Substitutions in an antibody against a bacterial helix-turn-helix protein

The target is a bacterial helix-turn-helix domain-containing protein, possibly a single domain of it: MAVSPFDNYLDLVEAARILRIHPQSLRRLIKQKKIPAVLFAGKYLIERDKLEMFKANYDPRPGRKPIRRLL

The starting antibody Fv, numbered sequentially along each chain: VH: EVQLVQSGAEVKKPGASVKVSCKASGYTFTDSIMSWVRQAPGQRLEWMGYILLKSGGAKYNEKFTGRVTITRDTSASTAYMELSSLRSEDTAVYYCARDILIDVMKDEINPGYWGQGTLVTVSS VL: DIQMTQSPSSLSASVGDRVTITCRASQDIDDQLNWYQQKPGKAPKLLLYYADKLQSGVPSRFSGSGSGTDYTLTISSLQPEDFATYFCQQVSLESFTFGGGTKVEIK

A model of the two together, with the target as the first chain:
Amino acid sequence: MAVSPFDNYLDLVEAARILRIHPQSLRRLIKQKKIPAVLFAGKYLIERDKLEMFKANYDPRPGRKPIRRLL
Amino acid sequence: EVQLVQSGAEVKKPGASVKVSCKASGYTFTDSIMSWVRQAPGQRLEWMGYILLKSGGAKYNEKFTGRVTITRDTSASTAYMELSSLRSEDTAVYYCARDILIDVMKDEINPGYWGQGTLVTVSS
Amino acid sequence: DIQMTQSPSSLSASVGDRVTITCRASQDIDDQLNWYQQKPGKAPKLLLYYADKLQSGVPSRFSGSGSGTDYTLTISSLQPEDFATYFCQQVSLESFTFGGGTKVEIK
């Protein structure tokens, strides 16, 4: 599909790229309710404005997010 | 109270078209996605397609490509499904259903409500 | 396209019995599975969503479990009003495939 079901939403891959984290890490943050997302048809969708707000306040401190980034 | 009220039963000849309506009330129509699902006698439920009620964009089950059209009228809070080139095997009960949307952070659900069903009979 | 295989196709049980119904998906659906109850002549009614979450107003005797490809609906103590056909549905892909159903008959 060329466009999202909701015009102002990003899929997992696009959102993870903006946050500079692995998509699996973002999926975990969503499931842990750290970032707002909607689930439909197997897809997590994140509103662009909410993603930008999260990015501005995101702090990947040790112990809370011991994620090794994949290259 | 959420309600999806469908148009009445239809009897059609092979080759004709049918258009079933589904009027929604009790919630914000455009904040949802609506599916059309059918059930032939003795058969499993079969998903036909959905419509993004805000944009009007639709996605169809490949099985029905070229024969099904899903539309909506936002001012009337009503969705429509039109099935063309009817065959006897299209005899079924047709349902509209509000698709389940999950707001993951808030643990809120846009629950799946179903219309009462519309029997479409296709006979010679 | 995801195939959903539901078993058994029918069963008979007594009031008070524990009833177990299974659905198997042809690929991992990540808990994106709904369970429905359908009585003759009626539209399906949602029982559970996201594999194990109870819809509002559904009695707690209904529960869901499983992950990946294998999912289970359990009725812990069957009641007379539970005579119905039960369907699973995957919502992991836009094909939204349903299982073949399980008819539960009360002895």

All structures here are computer models, and their effects on binding are predicted rather than measured.

What does light Tyr50Gly do to the starting design, our first incumbent?

Prediction: It is expected to hurt badly. The tyrosine in CDR-L2 rests against target Leu39, whereas the glycine variant has no reliable docked arrangement. Removing the ring probably uncovers a hydrophobic patch, and glycine may also loosen the loop.

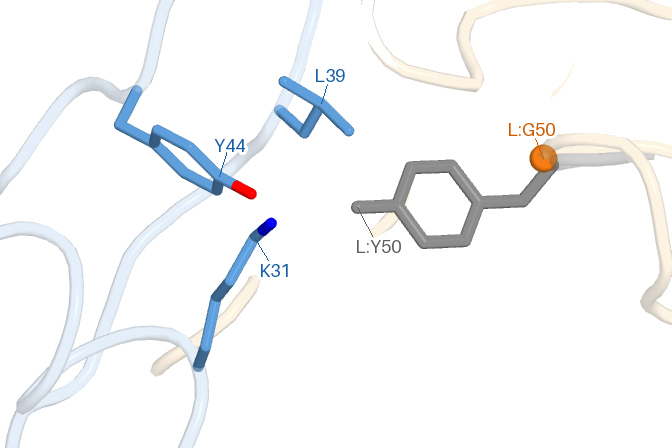
Light Tyr50Gly laid onto the earlier pose near target Lys31, Leu39 and Tyr44, with the old side chain gray, the new orange and the target blue. In every panel, a dashed line is a polar contact in that particular model; the text counts only contacts that most of the models share.

What about heavy Asp107Asn, in CDR-H3?

Prediction: Predicted binding is greatly reduced. Aspartate forms a salt bridge with target Lys33; with asparagine, the model cannot place the antibody with confidence. The side chains are similar in size, which points to the charge.

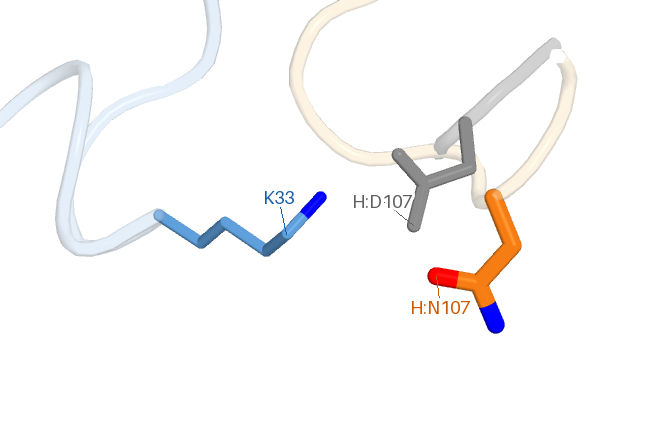
Heavy Asp107Asn beside target Lys33.

How does light Tyr50Ser fare?

Prediction: This is expected to hurt severely, and the docking is uncertain. Serine retains a hydroxyl but lacks the ring that meets target Leu39. Together with the glycine result, this suggests that the position needs bulk.

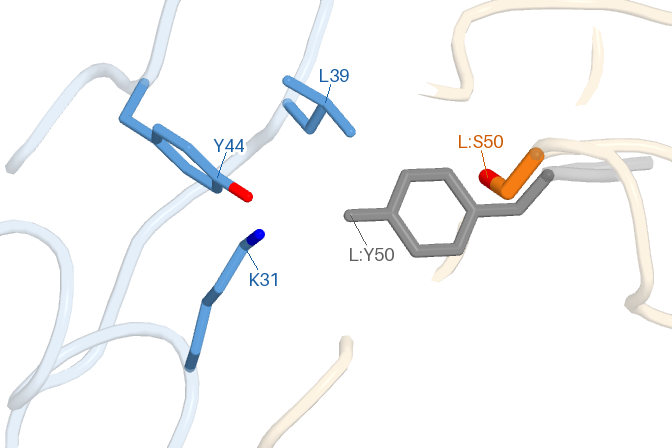
Light Tyr50Ser laid onto the earlier pose near target Lys31, Leu39 and Tyr44.

What follows from heavy Ile102Glu/Asp103Tyr/Val104Glu/Met105Arg?

Prediction: Predicted binding is sharply reduced, with no trustworthy pose. In the incumbent, heavy Ile102 contacts target Leu39, heavy Val104 sits against target Ile30, Ala37 and Tyr44, and heavy Met105 lies along target Lys33, Ile35 and Pro36. Heavy Asp103 only grazes target Ala37. Three nonpolar side chains become charged, which probably suits this greasy surface poorly, though no single substitution can be blamed.

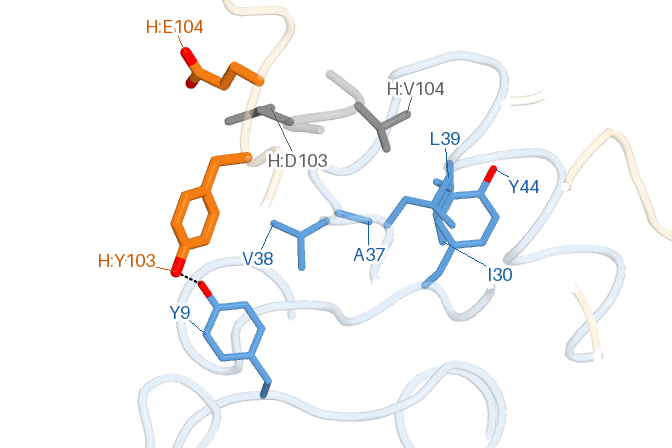
Heavy Asp103Tyr/Val104Glu with target Tyr9, Ile30, Ala37, Val38, Leu39 and Tyr44.

And heavy Ile102Trp/Val104Glu/Met105Asp with light Tyr50Ser?

Prediction: The set is expected to hurt heavily, again leaving no dependable pose. Acids replace two nonpolar contact residues, and both side chains that meet target Leu39 change. Light Tyr50Ser is very damaging alone, so we learn little about the others.

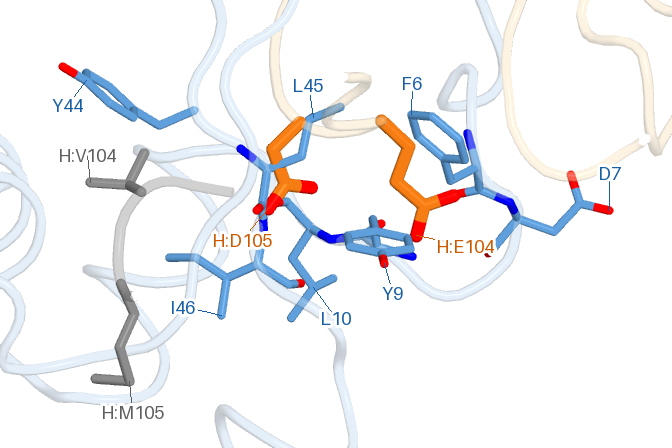
Heavy Val104Glu/Met105Asp laid onto the earlier pose, with target residues including Phe6, Tyr9 and Tyr44.

What does heavy Asn110Leu do?

Prediction: Predicted binding is improved, and this variant becomes the incumbent. Neither side chain makes lasting contact with the target, so contacts do not explain the gain. An effect on the shape of CDR-H3 is one possibility.

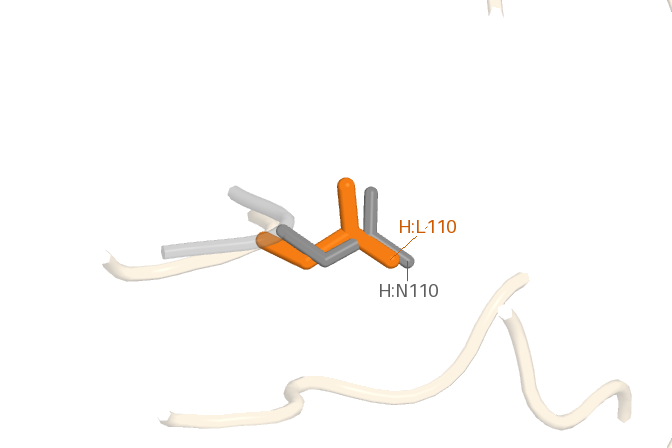
Heavy Asn110Leu, with no target residue close enough to draw.

Now what about heavy Asp99Glu, at the base of CDR-H3?

Prediction: It is expected to help, and it joins Leu110 in the incumbent. Both acids lie against target Phe40, but glutamate is one methylene longer. Light Gln32 and Val91 gain contact with target Ala41, and light Leu93 with target Phe40, suggesting that this target loop settles more snugly between the chains.

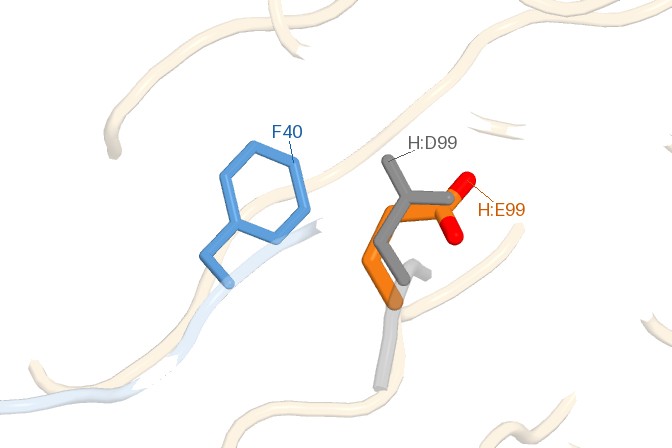
Heavy Asp99Glu beside target Phe40.

Does heavy Asp103Asn make a difference?

Prediction: Predicted binding is essentially unchanged, so the incumbent stays. Either side chain only brushes target Ala37 and Val38, and the charge appears dispensable here.

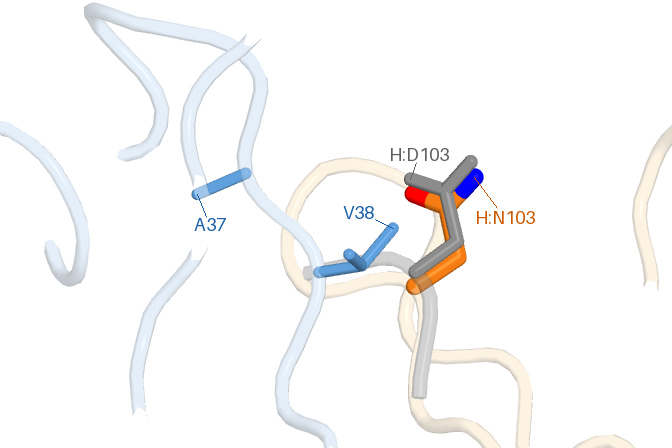
Heavy Asp103Asn near target Ala37 and Val38.

What happens with heavy Met105Trp?

Prediction: It is expected neither to help nor to hurt, and is not kept. Tryptophan preserves methionine's contacts with target Lys33, Ile35 and Pro36 and adds target Lys34. There seems to be room for a ring, but little reward.

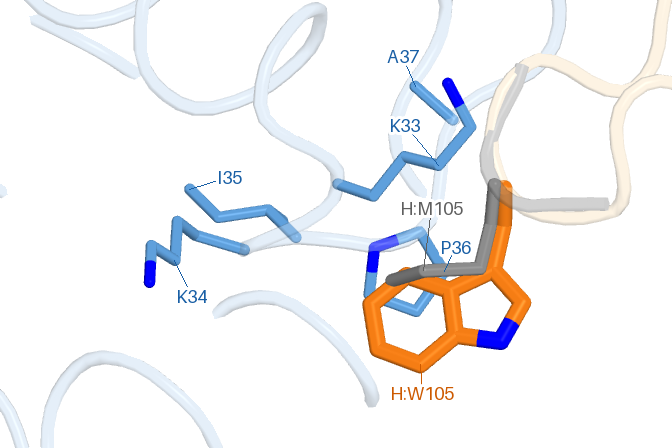
Heavy Met105Trp with target Lys33, Lys34, Ile35, Pro36 and Ala37.

How about heavy Asp103Asn/Pro111Gly with light Asp31Asn/Gln32Asn?

Prediction: Predicted binding is improved, and all four enter the incumbent. In CDR-L1, Gln32 contacts target Ala41 and hydrogen-bonds to the backbone of target Gly42; the shorter asparagine merely skims target Leu39 and Gly42. Heavy 111 and light 31 have no stable target contact before or after, and heavy 103 remains marginal.

The pose shifts. Light Val91 makes a backbone hydrogen bond with target Gly42, and light Phe96 replaces it against target Ala41. Heavy Leu52 leaves target Tyr9, and heavy Lys54 loses a salt bridge to target Glu47. The new seating may explain the gain, but no one substitution earns the credit, and Asp103Asn alone is neutral.

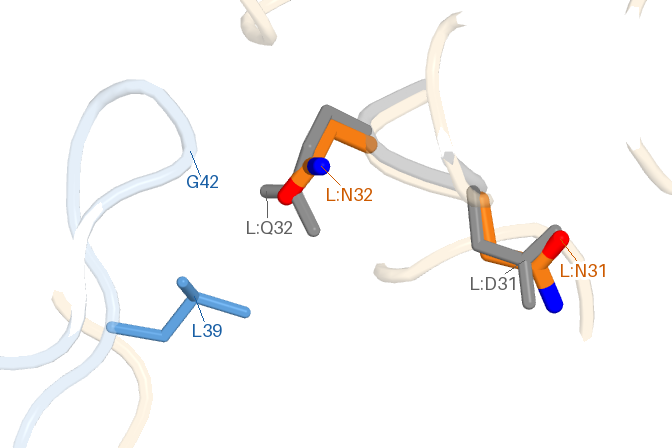
Light Asp31Asn/Gln32Asn near target Leu39 and Gly42, with the old binder laid onto the new pose.

What comes of heavy Tyr50Ala/Ser55Gly/Asn103Val/Val104Leu?

Prediction: These are expected to hurt, and are dropped. In CDR-H2, alanine gives up tyrosine's contact with target Phe40. Heavy Leu104 adds target Val38 and Leu39 to valine's contacts, while heavy 55 and 103 contribute little. As the pose moves, heavy Glu99 also leaves target Phe40, light Tyr50 leaves target Leu39, and the hydrogen bond to target Gly42 goes. New CDR-H2 contacts with target Pro5, Tyr9 and Glu47 apparently do not compensate.

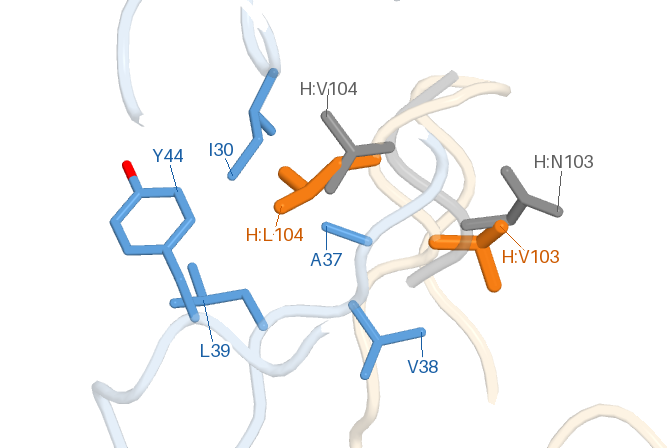
Heavy Asn103Val/Val104Leu with target Ile30, Ala37, Val38, Leu39 and Tyr44.

Does heavy Ala58Thr matter?

Prediction: Predicted binding stays about the same, and the incumbent stands. This CDR-H2 position has no persistent target contact with either side chain.

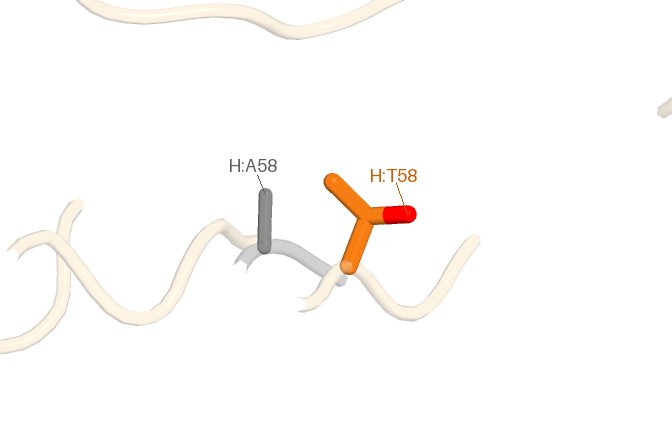
Heavy Ala58Thr, with no target residue close enough to draw.

What of heavy Tyr50Ile/Ile100Trp/Val104Leu with light Asn32Met?

Prediction: Predicted binding is about level, so none is kept. In a shifted pose, heavy 50 trades target Phe40 for Phe6, and heavy 100 remains peripheral. Heavy Leu104 keeps valine's contacts and adds a backbone hydrogen bond to target Lys33, while light Met32 settles against target Ala41 and Gly42. Light Tyr50, Val91 and Phe96 lose their hold on target Leu39, Gly42 and Ala41, respectively. Gains and losses may cancel, and light Tyr50 perhaps does more than touch that leucine.

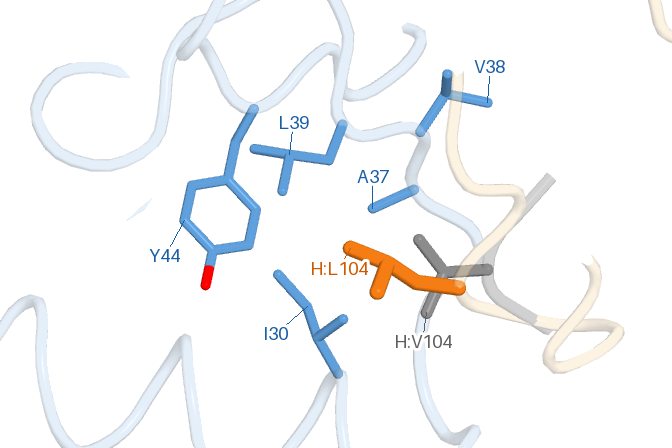
Heavy Val104Leu with target Ile30, Ala37, Val38, Leu39 and Tyr44.

And heavy Ser55Tyr/Leu101Val/Asn103Asp with light Val91Phe?

Prediction: No clear change in binding is predicted, and the incumbent remains. Unlike serine, heavy Tyr55 reaches target Asn8, Tyr9 and Glu47, hydrogen-bonding to the glutamate. Shortening heavy 101 preserves contact with target Val38 but forfeits target Phe40, and heavy 103 stays marginal. With the pose displaced, light Phe91 touches target Ala41 but lacks valine's backbone bond to target Gly42. This looks like another even trade.

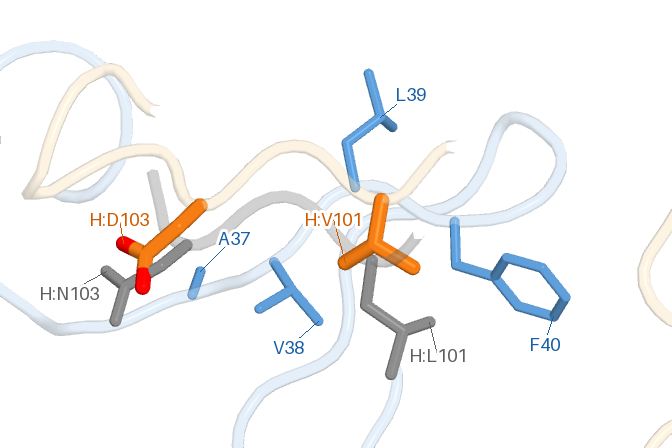
Heavy Leu101Val/Asn103Asp with target Ala37, Val38, Leu39 and Phe40.

What is the effect of heavy Asn103Thr?

Prediction: It is expected to hurt, so asparagine stays. Both residues just graze target Ala37, and heavy Val104 even gains contact with target Val38. The contacts leave the loss unexplained; branching near the backbone might disturb the loop.

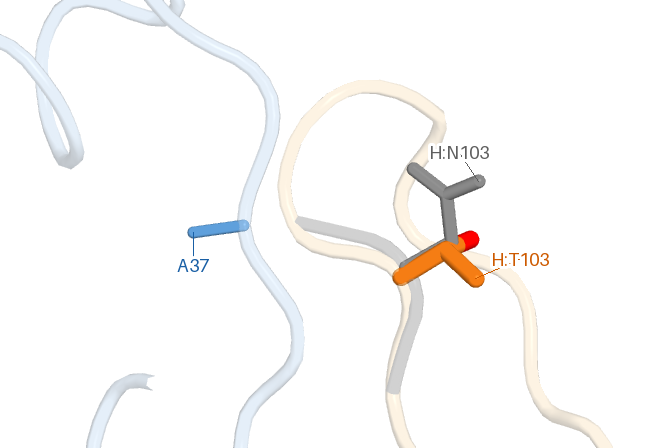
Heavy Asn103Thr near target Ala37.

How does heavy Val104Phe compare?

Prediction: Predicted binding is reduced, and valine is retained. Phenylalanine keeps target Ile30, Tyr44 and the backbone hydrogen bond to target Ala37, but exchanges packing against that alanine for target Leu39. The ring probably fits less well than a compact aliphatic group.

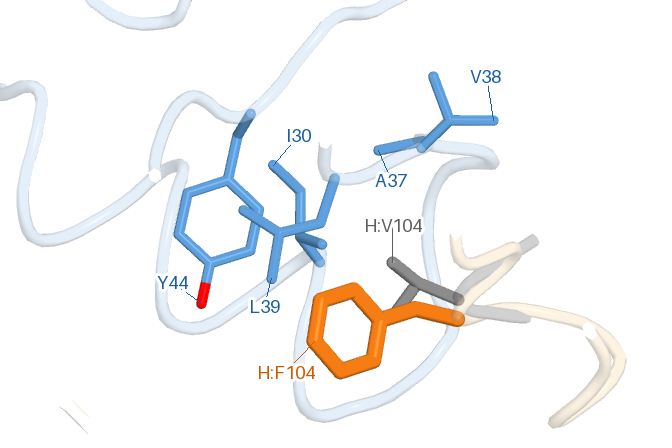
Heavy Val104Phe with target Ile30, Ala37, Val38, Leu39 and Tyr44.

What about heavy Ile102Trp/Val104Gln/Asp107Gln with light Asp30Trp?

Prediction: The combination is expected to hurt greatly and is set aside. Heavy Trp102 keeps isoleucine's packing and backbone bond with target Leu39. Heavy Gln104 no longer packs against target Ala37 or Tyr44, and heavy Gln107 touches target Lys33 without a salt bridge. Light 30 loses its faint contact with target Arg27, and the pose shifts. The lost charge at heavy 107 echoes Asp107Asn, though this trial cannot apportion blame.

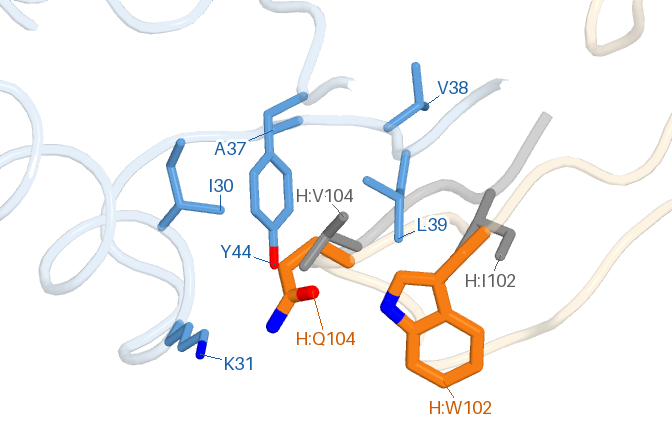
Heavy Ile102Trp/Val104Gln with target Ile30, Lys31, Ala37, Val38, Leu39 and Tyr44.

Does heavy Ile100Thr change anything?

Prediction: Predicted binding is much the same, and the incumbent holds. Isoleucine lightly touches target Leu39 and Phe40, threonine only the latter, while heavy Val104 picks up target Val38. So slight a contact seems to tolerate a polar group.

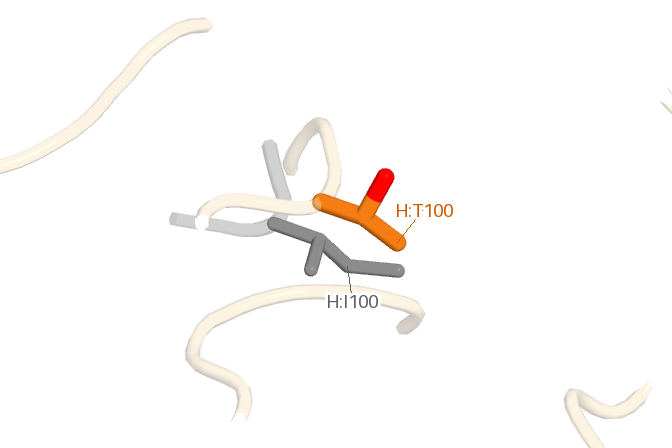
Heavy Ile100Thr, with no target residue close enough to draw.

The best design overall carries heavy Asp99Glu/Asp103Asn/Asn110Leu/Pro111Gly and light Asp31Asn/Gln32Asn. Its modelled interface is confident, and its predicted binding is greatly improved over the start: VH: EVQLVQSGAEVKKPGASVKVSCKASGYTFTDSIMSWVRQAPGQRLEWMGYILLKSGGAKYNEKFTGRVTITRDTSASTAYMELSSLRSEDTAVYYCAREILINVMKDEILGGYWGQGTLVTVSS VL: DIQMTQSPSSLSASVGDRVTITCRASQDIDNNLNWYQQKPGKAPKLLLYYADKLQSGVPSRFSGSGSGTDYTLTISSLQPEDFATYFCQQVSLESFTFGGGTKVEIK

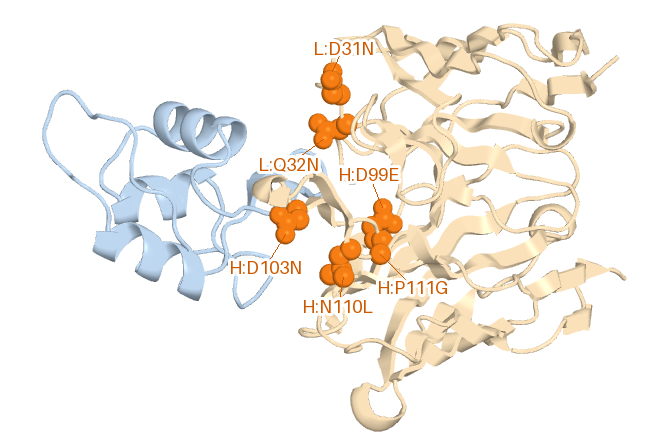
The whole final complex, with the target pale blue, the binder pale orange and side chains that differ from the start as orange spheres.

What, then, does this target want? The predictions favor a largely nonpolar grip around its stretch from Ala37 to Gly42. Heavy Ile33, Tyr50, Glu99 and Leu101 and light Phe96 surround target Phe40, with glutamate preferred to aspartate at heavy 99. Heavy Ile102 and light Tyr50 cover target Leu39. Backbone hydrogen bonds join heavy 102, heavy 104 and light 91 to target Leu39, Ala37 and Gly42, respectively.

The models favor a bulky side chain such as tyrosine at light 50, a compact aliphatic one at heavy 104, methionine or tryptophan at heavy 105, and an acid at heavy 107 facing target Lys33. Heavy Leu110 is favored too, despite making no steady contact. They argue against shrinking light 50, neutralizing heavy 107, and placing threonine at heavy 103 or phenylalanine at heavy 104. Charges at heavy 102, 104 and 105 also look unfavorable, although they appear only in combinations.